The starting design is a 79-residue minibinder that lays one strand alongside a strand of its target, a lipoyl-binding domain-containing protein from Fusobacterium, and rests a long helix across the neighboring surface.

Target: MKDDMQNIEELMKILQEKKLTEILFETSDIKITIKADPIQENKPVENKSKKENKQIEKKVDENHKDILSEHVGRYRFIKPDGTPIVSIGQEIKAGEELGNVIAVGVSLPVVAKFSGKVEDIYVKDGDPVDYGKALIKVRIS

Starting design: GEEDRSPVYIMVHPRDYPNLGLGVRFDARTGEPLLIETYRAPSARPDDPAELERFLDAQERQFDIAVEIFDRLVRRRRQ

Co-folded model of the target and the binder:
């Protein structure tokens, strides 16, 4: 426990040096959270209420679904040798890996959530993607 | 002999890019990153490619900070 105070002091120095608002450091033995200047981004709440209901455009047909990114990073679906991991026209099955999202050196698989035929791929190989970005349009049988 | 391979989790939230926080789970022995988690403000809008590039650049800086924390608190203290 005496080392905990040294860890806290070091983390406080890092928080100031690196201009952070928060650090969490957790091991199997201890969890330290240090916060400074809680610039809690006041959610730009309220404001224009657009309860429009407006006509929901349902141009999206029920025979298609999109496979979405579950991570932030760059989506790779073509191997270094040029071989596609997924292509338009390909039949895919739920559970199949359709490439990876690369985030700061960590490769995170994109896994099909359902089966069908690839109708379109909305992004280029290596494009940056965020959580929830549509990657692949699939026609559901 | 060796200690367990219990992971070390480090999360940082930078002051100059409040829309993005980054958590990294490290292998305590090797220091290799095992998992990345991104924490973002609800107002973040990633549809613009240029904004998303800046988002990814910020993530890289936060990752470097997480590695430095691991090095100073875990790796250096191993000696």
């Amino acid at each position: 426990m005496k080392d905990d105070m040294q860890n806290i002091e070091e983390l406080m120095k890092i928080l100031q040096e690196k201009k952070l608002t928060e650090i969490l450091f957790e091991t199997s033995d201890i969890k330290i959270t240090i916060k400074a200047d809680p610039i809690q981004e006041n959610k730009p709440v309220e404001n224009k209420s657009k309860k429009e209901n407006k006509q929901i455009e349902k141009k999206v047909d029920e025979n298609h679904k999109d496979i979405l990114s579950e991570h932030v990073g760059r989506y790779r679906f073509i191997k270094p040798d040029g071989t596609p991991i997924v292509s338009i026209g390909q039949e895919i099955k739920a559970g199949e890996e359709l490439g990876n999202v690369i985030a700061v050196g960590v490769s995170l698989p994109v896994v099909a959530k359902f089966s069908g035929k690839v109708e379109d791929i909305y992004v280029k190989d290596g494009d940056p993607v965020d959580y929830g970005k549509a990657l692949i349009k699939v026609r559901i049988s | 002999g060796e200690e367990d391979r219990s992971p070390v989790y480090i999360m940082v939230h930078p002051r100059d890019y409040p829309n993005l926080g980054l958590g990294v789970r490290f292998d305590a022995r090797t220091g290799e990153p095992l998992l990345i988690e991104t924490y973002r403000a609800p107002s973040a809008r990633p549809d613009d490619p240029a904004e998303l590039e800046r988002f990814l650049d910020a993530q890289e800086r936060q990752f470097d900070i997480a590695v430095e924390i691991f090095d100073r608190l875990v790796r250096r203290r191993r000696q």

Binder residues 9 to 13 pair with the backbone of target T21 to E26. The helix runs from target P128 and R74, past target V104, to a hydrophobic patch around target L11, I14 and F25. Residues belong to the binder unless marked as the target's.

All structures and binding outcomes here are computed predictions, not measurements. Each mutant is built on and compared with the working design, the best so far.

## Mutant 1

Q: What do R40I, F63V and R77H do to the starting design?

A: Predicted affinity decreases. Position 40 loses its salt bridge to target D130 and position 77 its hydrogen bond to target N7, while the smaller V63 still meets target V104. No single change can be blamed.

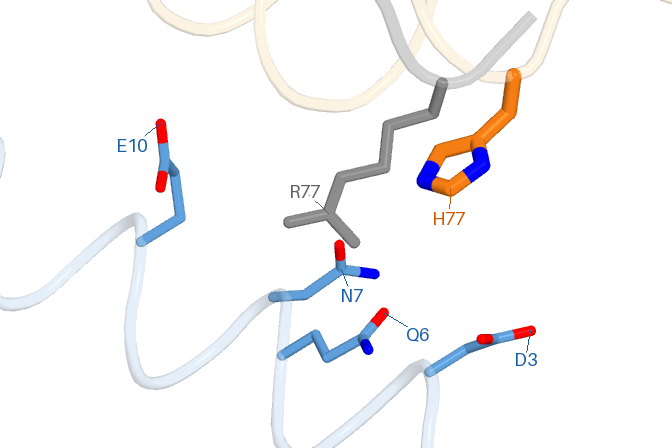
R77H near target N7 and E10, with the old side chain gray, the new one orange and target residues blue. Only one of the repeated predictions is pictured each time, with dashes for its possible hydrogen bonds; only those that persist from model to model count as bonds in the text.

## Mutant 2

Q: How do V12M, P46D and E53N fare?

A: They are predicted to be harmless, but are not kept. M12 reaches target I23 as well as L20, and N53 trades a salt bridge with target R74 for a hydrogen bond. D57 now pairs with that arginine, perhaps compensating.

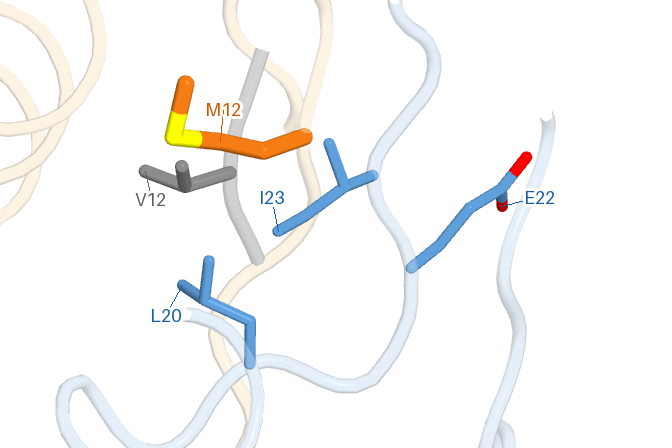
V12M beside target L20, E22 and I23.

## Mutant 3

Q: What about M11E, H13R and P46T?

A: Predicted affinity holds steady. R13 forms a salt bridge with target E22, while E11 puts a like charge near it. These effects may cancel, and the backbone pairing survives.

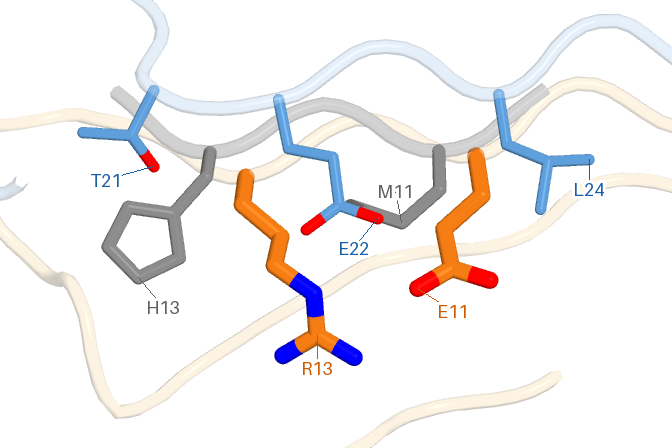
H13R and M11E with target T21, E22 and L24.

## Mutant 4

Q: What follows from L52W, E68Q and R72H?

A: They are predicted to weaken binding. W52 adds a hydrogen bond to the backbone of target P128, but positions 68 and 72 give up salt bridges to target K18, E10 and E17, which may outweigh it.

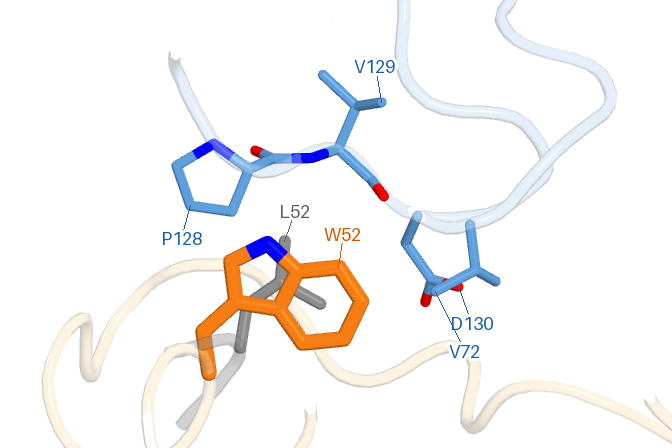
L52W among target V72, P128, V129 and D130.

## Mutant 5

Q: Where do Y9V, R40F and F55Y land?

A: The mutant scores about level with the working design, still the starting sequence. Side-chain contacts with target L24, D130 and V72 disappear, suggesting that these, including R40's salt bridge, are dispensable at this stage.

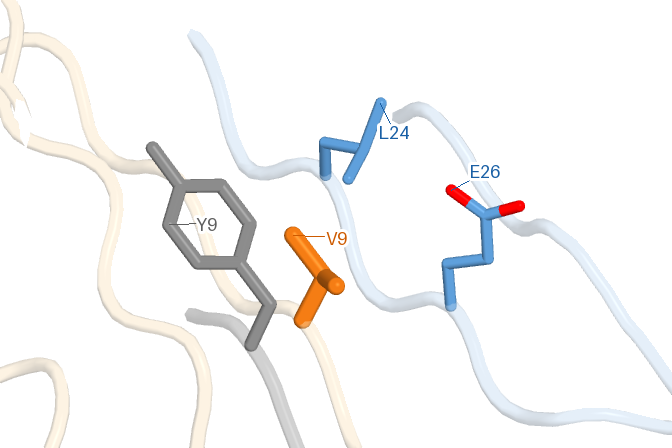
Y9V beside target L24 and E26.

## Mutant 6

Q: What happens with P14L, P46T and L56I?

A: Predicted affinity increases, and this becomes the working design. T46 makes a backbone hydrogen bond to target D130, while R40 and R45 gain contacts with target Y131 and G132. I56 lets go of target V72, and L14 stays peripheral. A better-seated loop may explain the gain, although P46T made no such bond in mutant 3.

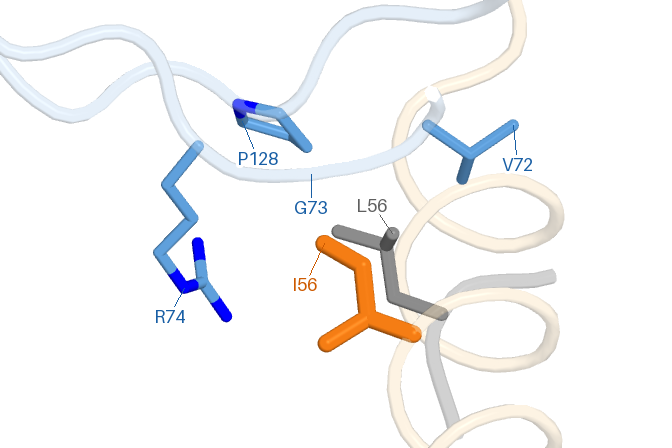
L56I with target V72, G73, R74 and P128.

## Mutant 7

Q: Does Y9F alone make a difference?

A: It is predicted to be harmless, and Y9 stays. Either residue lies against target L24 and pairs with the backbone of target E26, so the hydroxyl seems unnecessary.

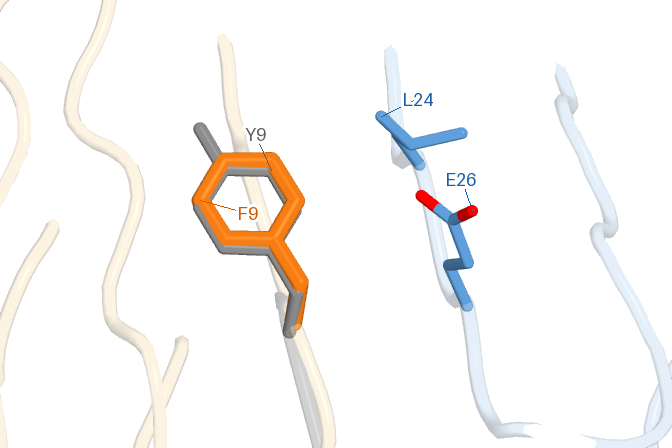
Y9F next to target L24 and E26.

## Mutant 8

Q: What comes of V12L, L22F and L73F?

A: They are expected to enhance affinity, and all carry forward. F73 keeps leucine's contacts and adds target I14, F22 settles against target V104, and position 12 shifts from target L20 to I23. Larger hydrophobic side chains plausibly cover these nonpolar surfaces more fully.

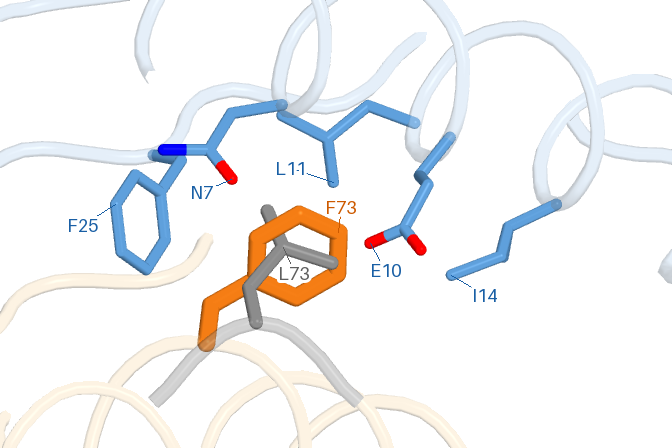
L73F among target N7, E10, L11, I14 and F25.

## Mutant 9

Q: How do L14D, T38S and F73L compare?

A: This mutant scores below the working design. Returning to leucine at 73 gives up target I14, and S38, lacking threonine's methyl group, only grazes target Y131. Both losses may contribute.

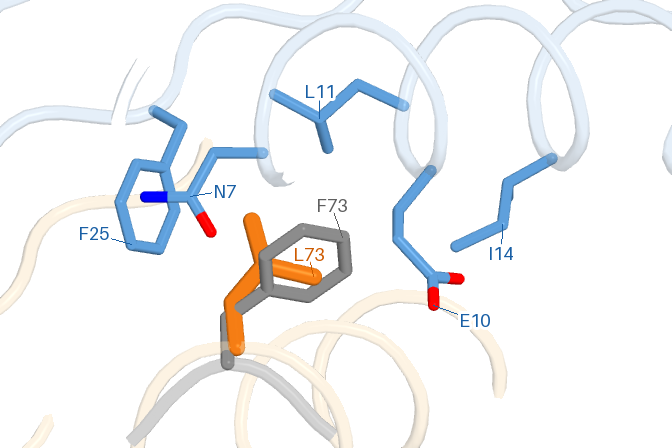
F73L with target L11, I14 and F25.

## Mutant 10

Q: What is the effect of M11Y, R15M and R77D?

A: The combination is predicted to be harmful. Y11 and M15 preserve their backbone hydrogen bonds, and position 77 loses only glancing contact with target N7 and F25. The contacts offer no clear explanation.

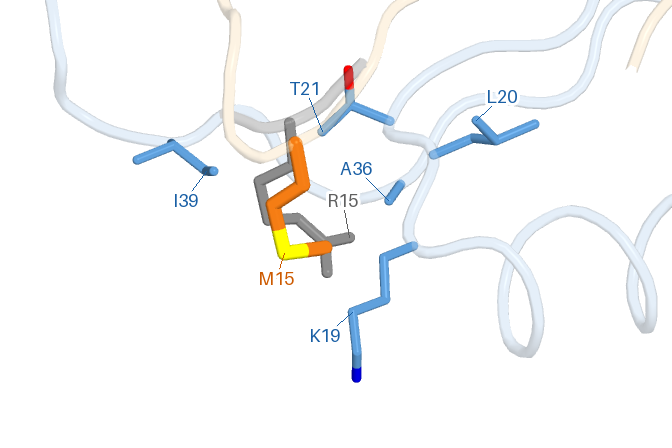
R15M near target K19, L20 and T21.

## Mutant 11

Q: And Y9S, R40E and E68D?

A: They are expected to reduce affinity. E40 puts a negative charge beside target D130, where arginine had a salt bridge, so repulsion is a plausible cause. The shorter D68 also loses target K18, and S9 no longer covers target L24.

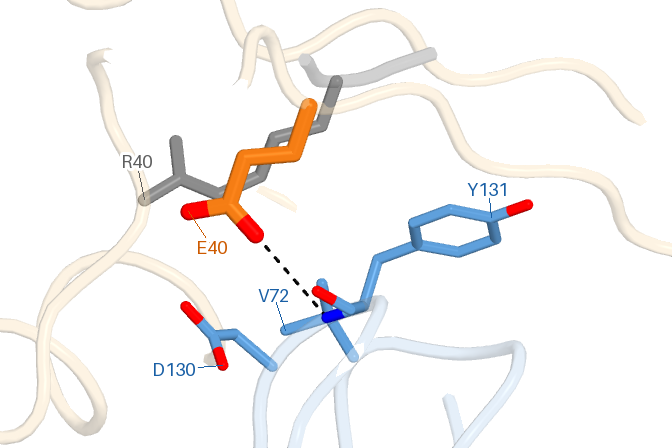
R40E with target V72, D130 and Y131.

## Mutant 12

Q: What do L12I, Q59W and F73R bring?

A: Predicted affinity decreases sharply. R73 makes polar bonds to target N7 and E10 but abandons target L11 and I14, probably a poor trade on a hydrophobic patch. W59 also loses a hydrogen bond to the backbone of target V72, while I12 adds target L20.

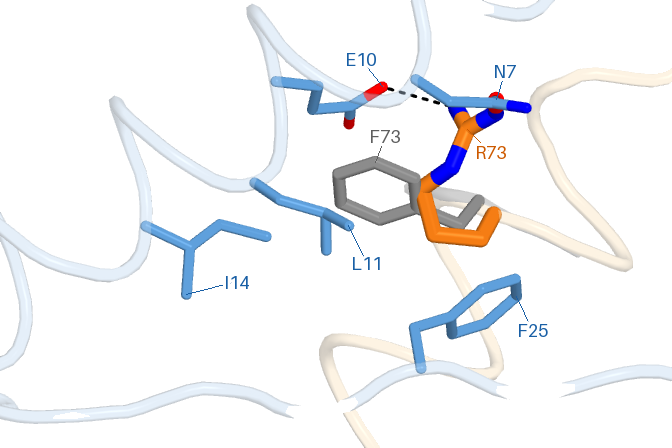
F73R among target N7, E10, L11, I14 and F25.

## Mutant 13

Q: How do L52N, E60L and I65V turn out?

A: They are predicted to weaken binding greatly. Polar N52 leaves the surface at target P128, V129 and D130, and the smaller V65 loses target L20. L60 merely brushes the target, apparently too little to replace the lost packing.

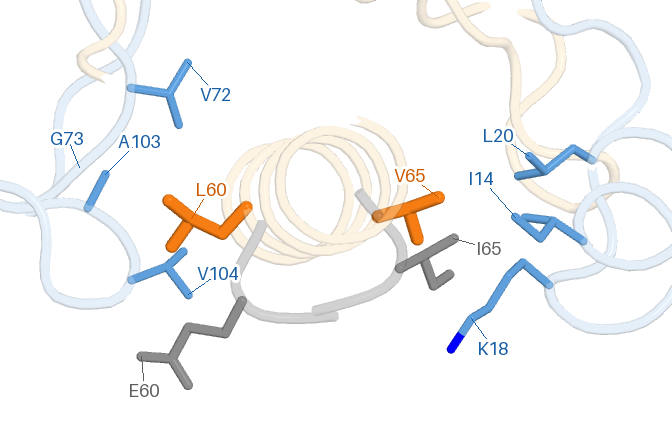
I65V and E60L with target K18, L20, V72 and V104.

## Mutant 14

Q: What happens with V8Y, T46R and F73Y?

A: The mutant scores far below the working design. Y73 touches target F25 and T27 but loses the target helix, perhaps because its hydroxyl is costly to bury. R46 swaps the backbone hydrogen bond to target D130 for a salt bridge, and position 8 stays on target T27.

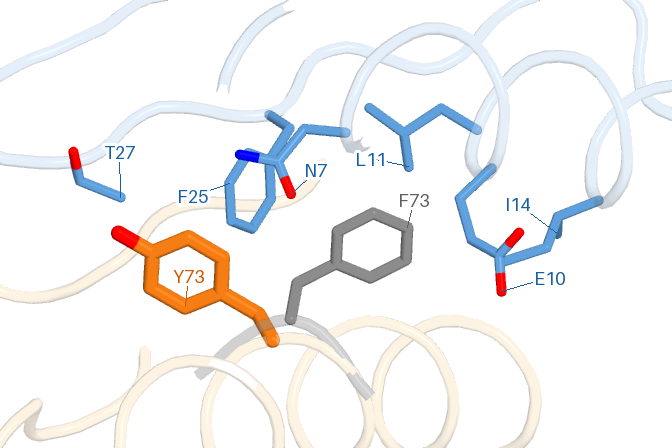
F73Y near target L11, I14, F25 and T27.

## Mutant 15

Q: What about I10V, H13Y and L52E?

A: They are predicted to be very harmful. V10 and Y13 retain their strand contacts, but E52 holds only target P128, losing target V129 and D130. An acid probably suits this nonpolar spot beside an aspartate poorly.

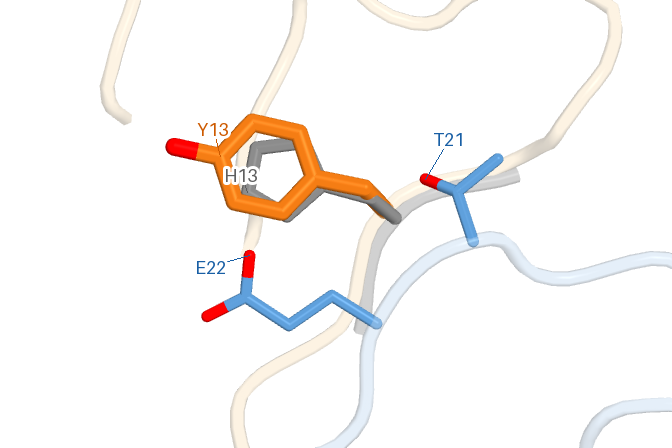
H13Y beside target T21 and E22.

## Mutant 16

Q: Where do L20I, T46R and R72V rank?

A: Predicted affinity decreases steeply. R46 loses the backbone hydrogen bond to target D130, V72 falls short of target I14, and position 20 loses a faint touch on target V72. The loop and helix may both sit less securely.

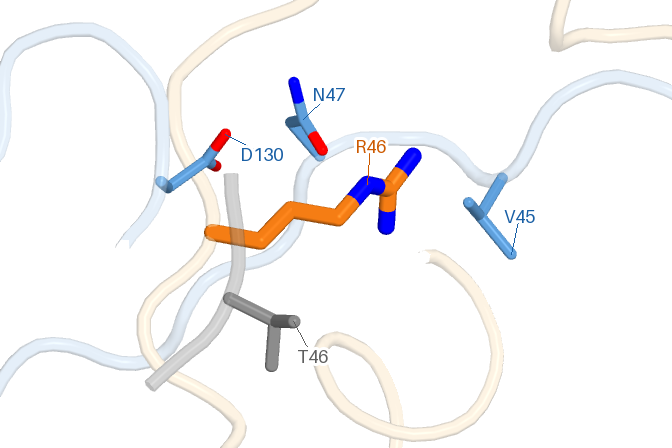
T46R with target V45, N47 and D130.

## Mutant 17

Q: How do H13R, F22I and T46S fare?

A: They are expected to reduce affinity greatly. R13 gains a salt bridge to target E22, but I22 only skims target V104 and S46 loses the hydrogen bond to target D130. Since mutant 3 tolerates H13R, the other changes are likelier causes.

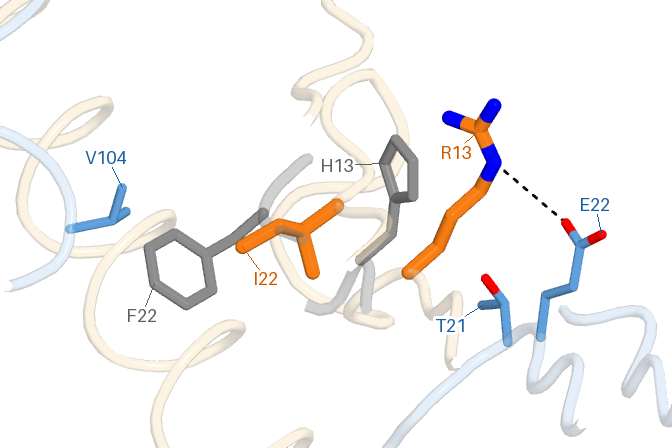
H13R and F22I with target T21, E22 and V104.

## Mutant 18

Q: Does F55L alone make a difference?

A: It is predicted to strengthen binding, and it is kept. Either side chain makes only light contact with target V72 and D130, but R45 regains a hydrogen bond to the backbone of target G132. Leucine may give the loop room to settle, though its own contacts do not explain the gain.

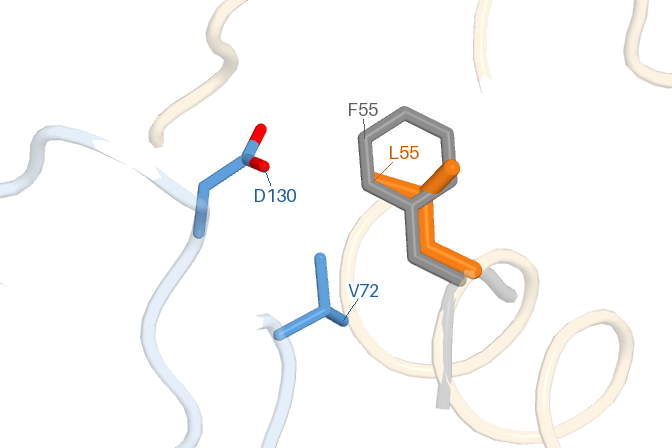
F55L near target V72 and D130.

## What the target wants

Mutant 18 is the best of the series and scores far above the start, carrying V12L, P14L, L22F, P46T, F55L, L56I and L73F.

Final design: GEEDRSPVYIMLHLRDYPNLGFGVRFDARTGEPLLIETYRAPSARTDDPAELERLIDAQERQFDIAVEIFDRFVRRRRQ

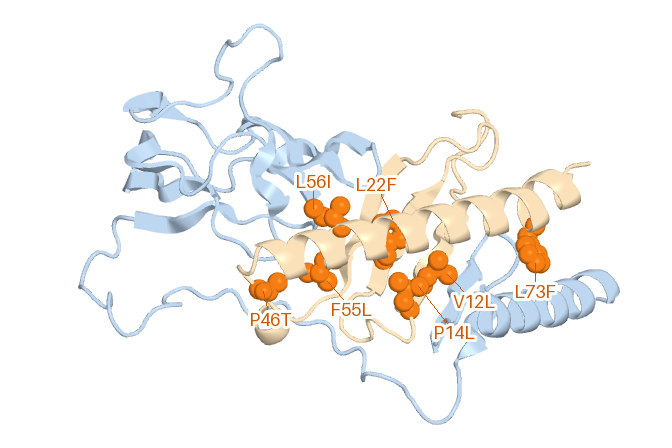
The final complex, with the target pale blue, the binder pale orange and side chains that differ from the start as orange spheres.

The predictions favor a binder whose residues 9 to 13 pair with the target's strand. Because the backbone makes these bonds, the side chains have some latitude.

Around that strand, they favor hydrophobic coverage: phenylalanine at 73 against target L11, I14 and F25, phenylalanine at 22 on target V104, leucine at 52 on target P128 and V129, and isoleucine at 65 on target L20. At 55, leucine is preferred to phenylalanine, the only gain traced to a single change. The other preferences are inferred from grouped changes.

Among polar residues, the predictions favor threonine at 46, with its backbone bond to target D130, and complementary charges such as E68 opposite target K18. They disfavor polar or charged side chains at 52 and 73, an acid at 40, and new salt bridges bought at the cost of hydrophobic packing or the loop's backbone bond.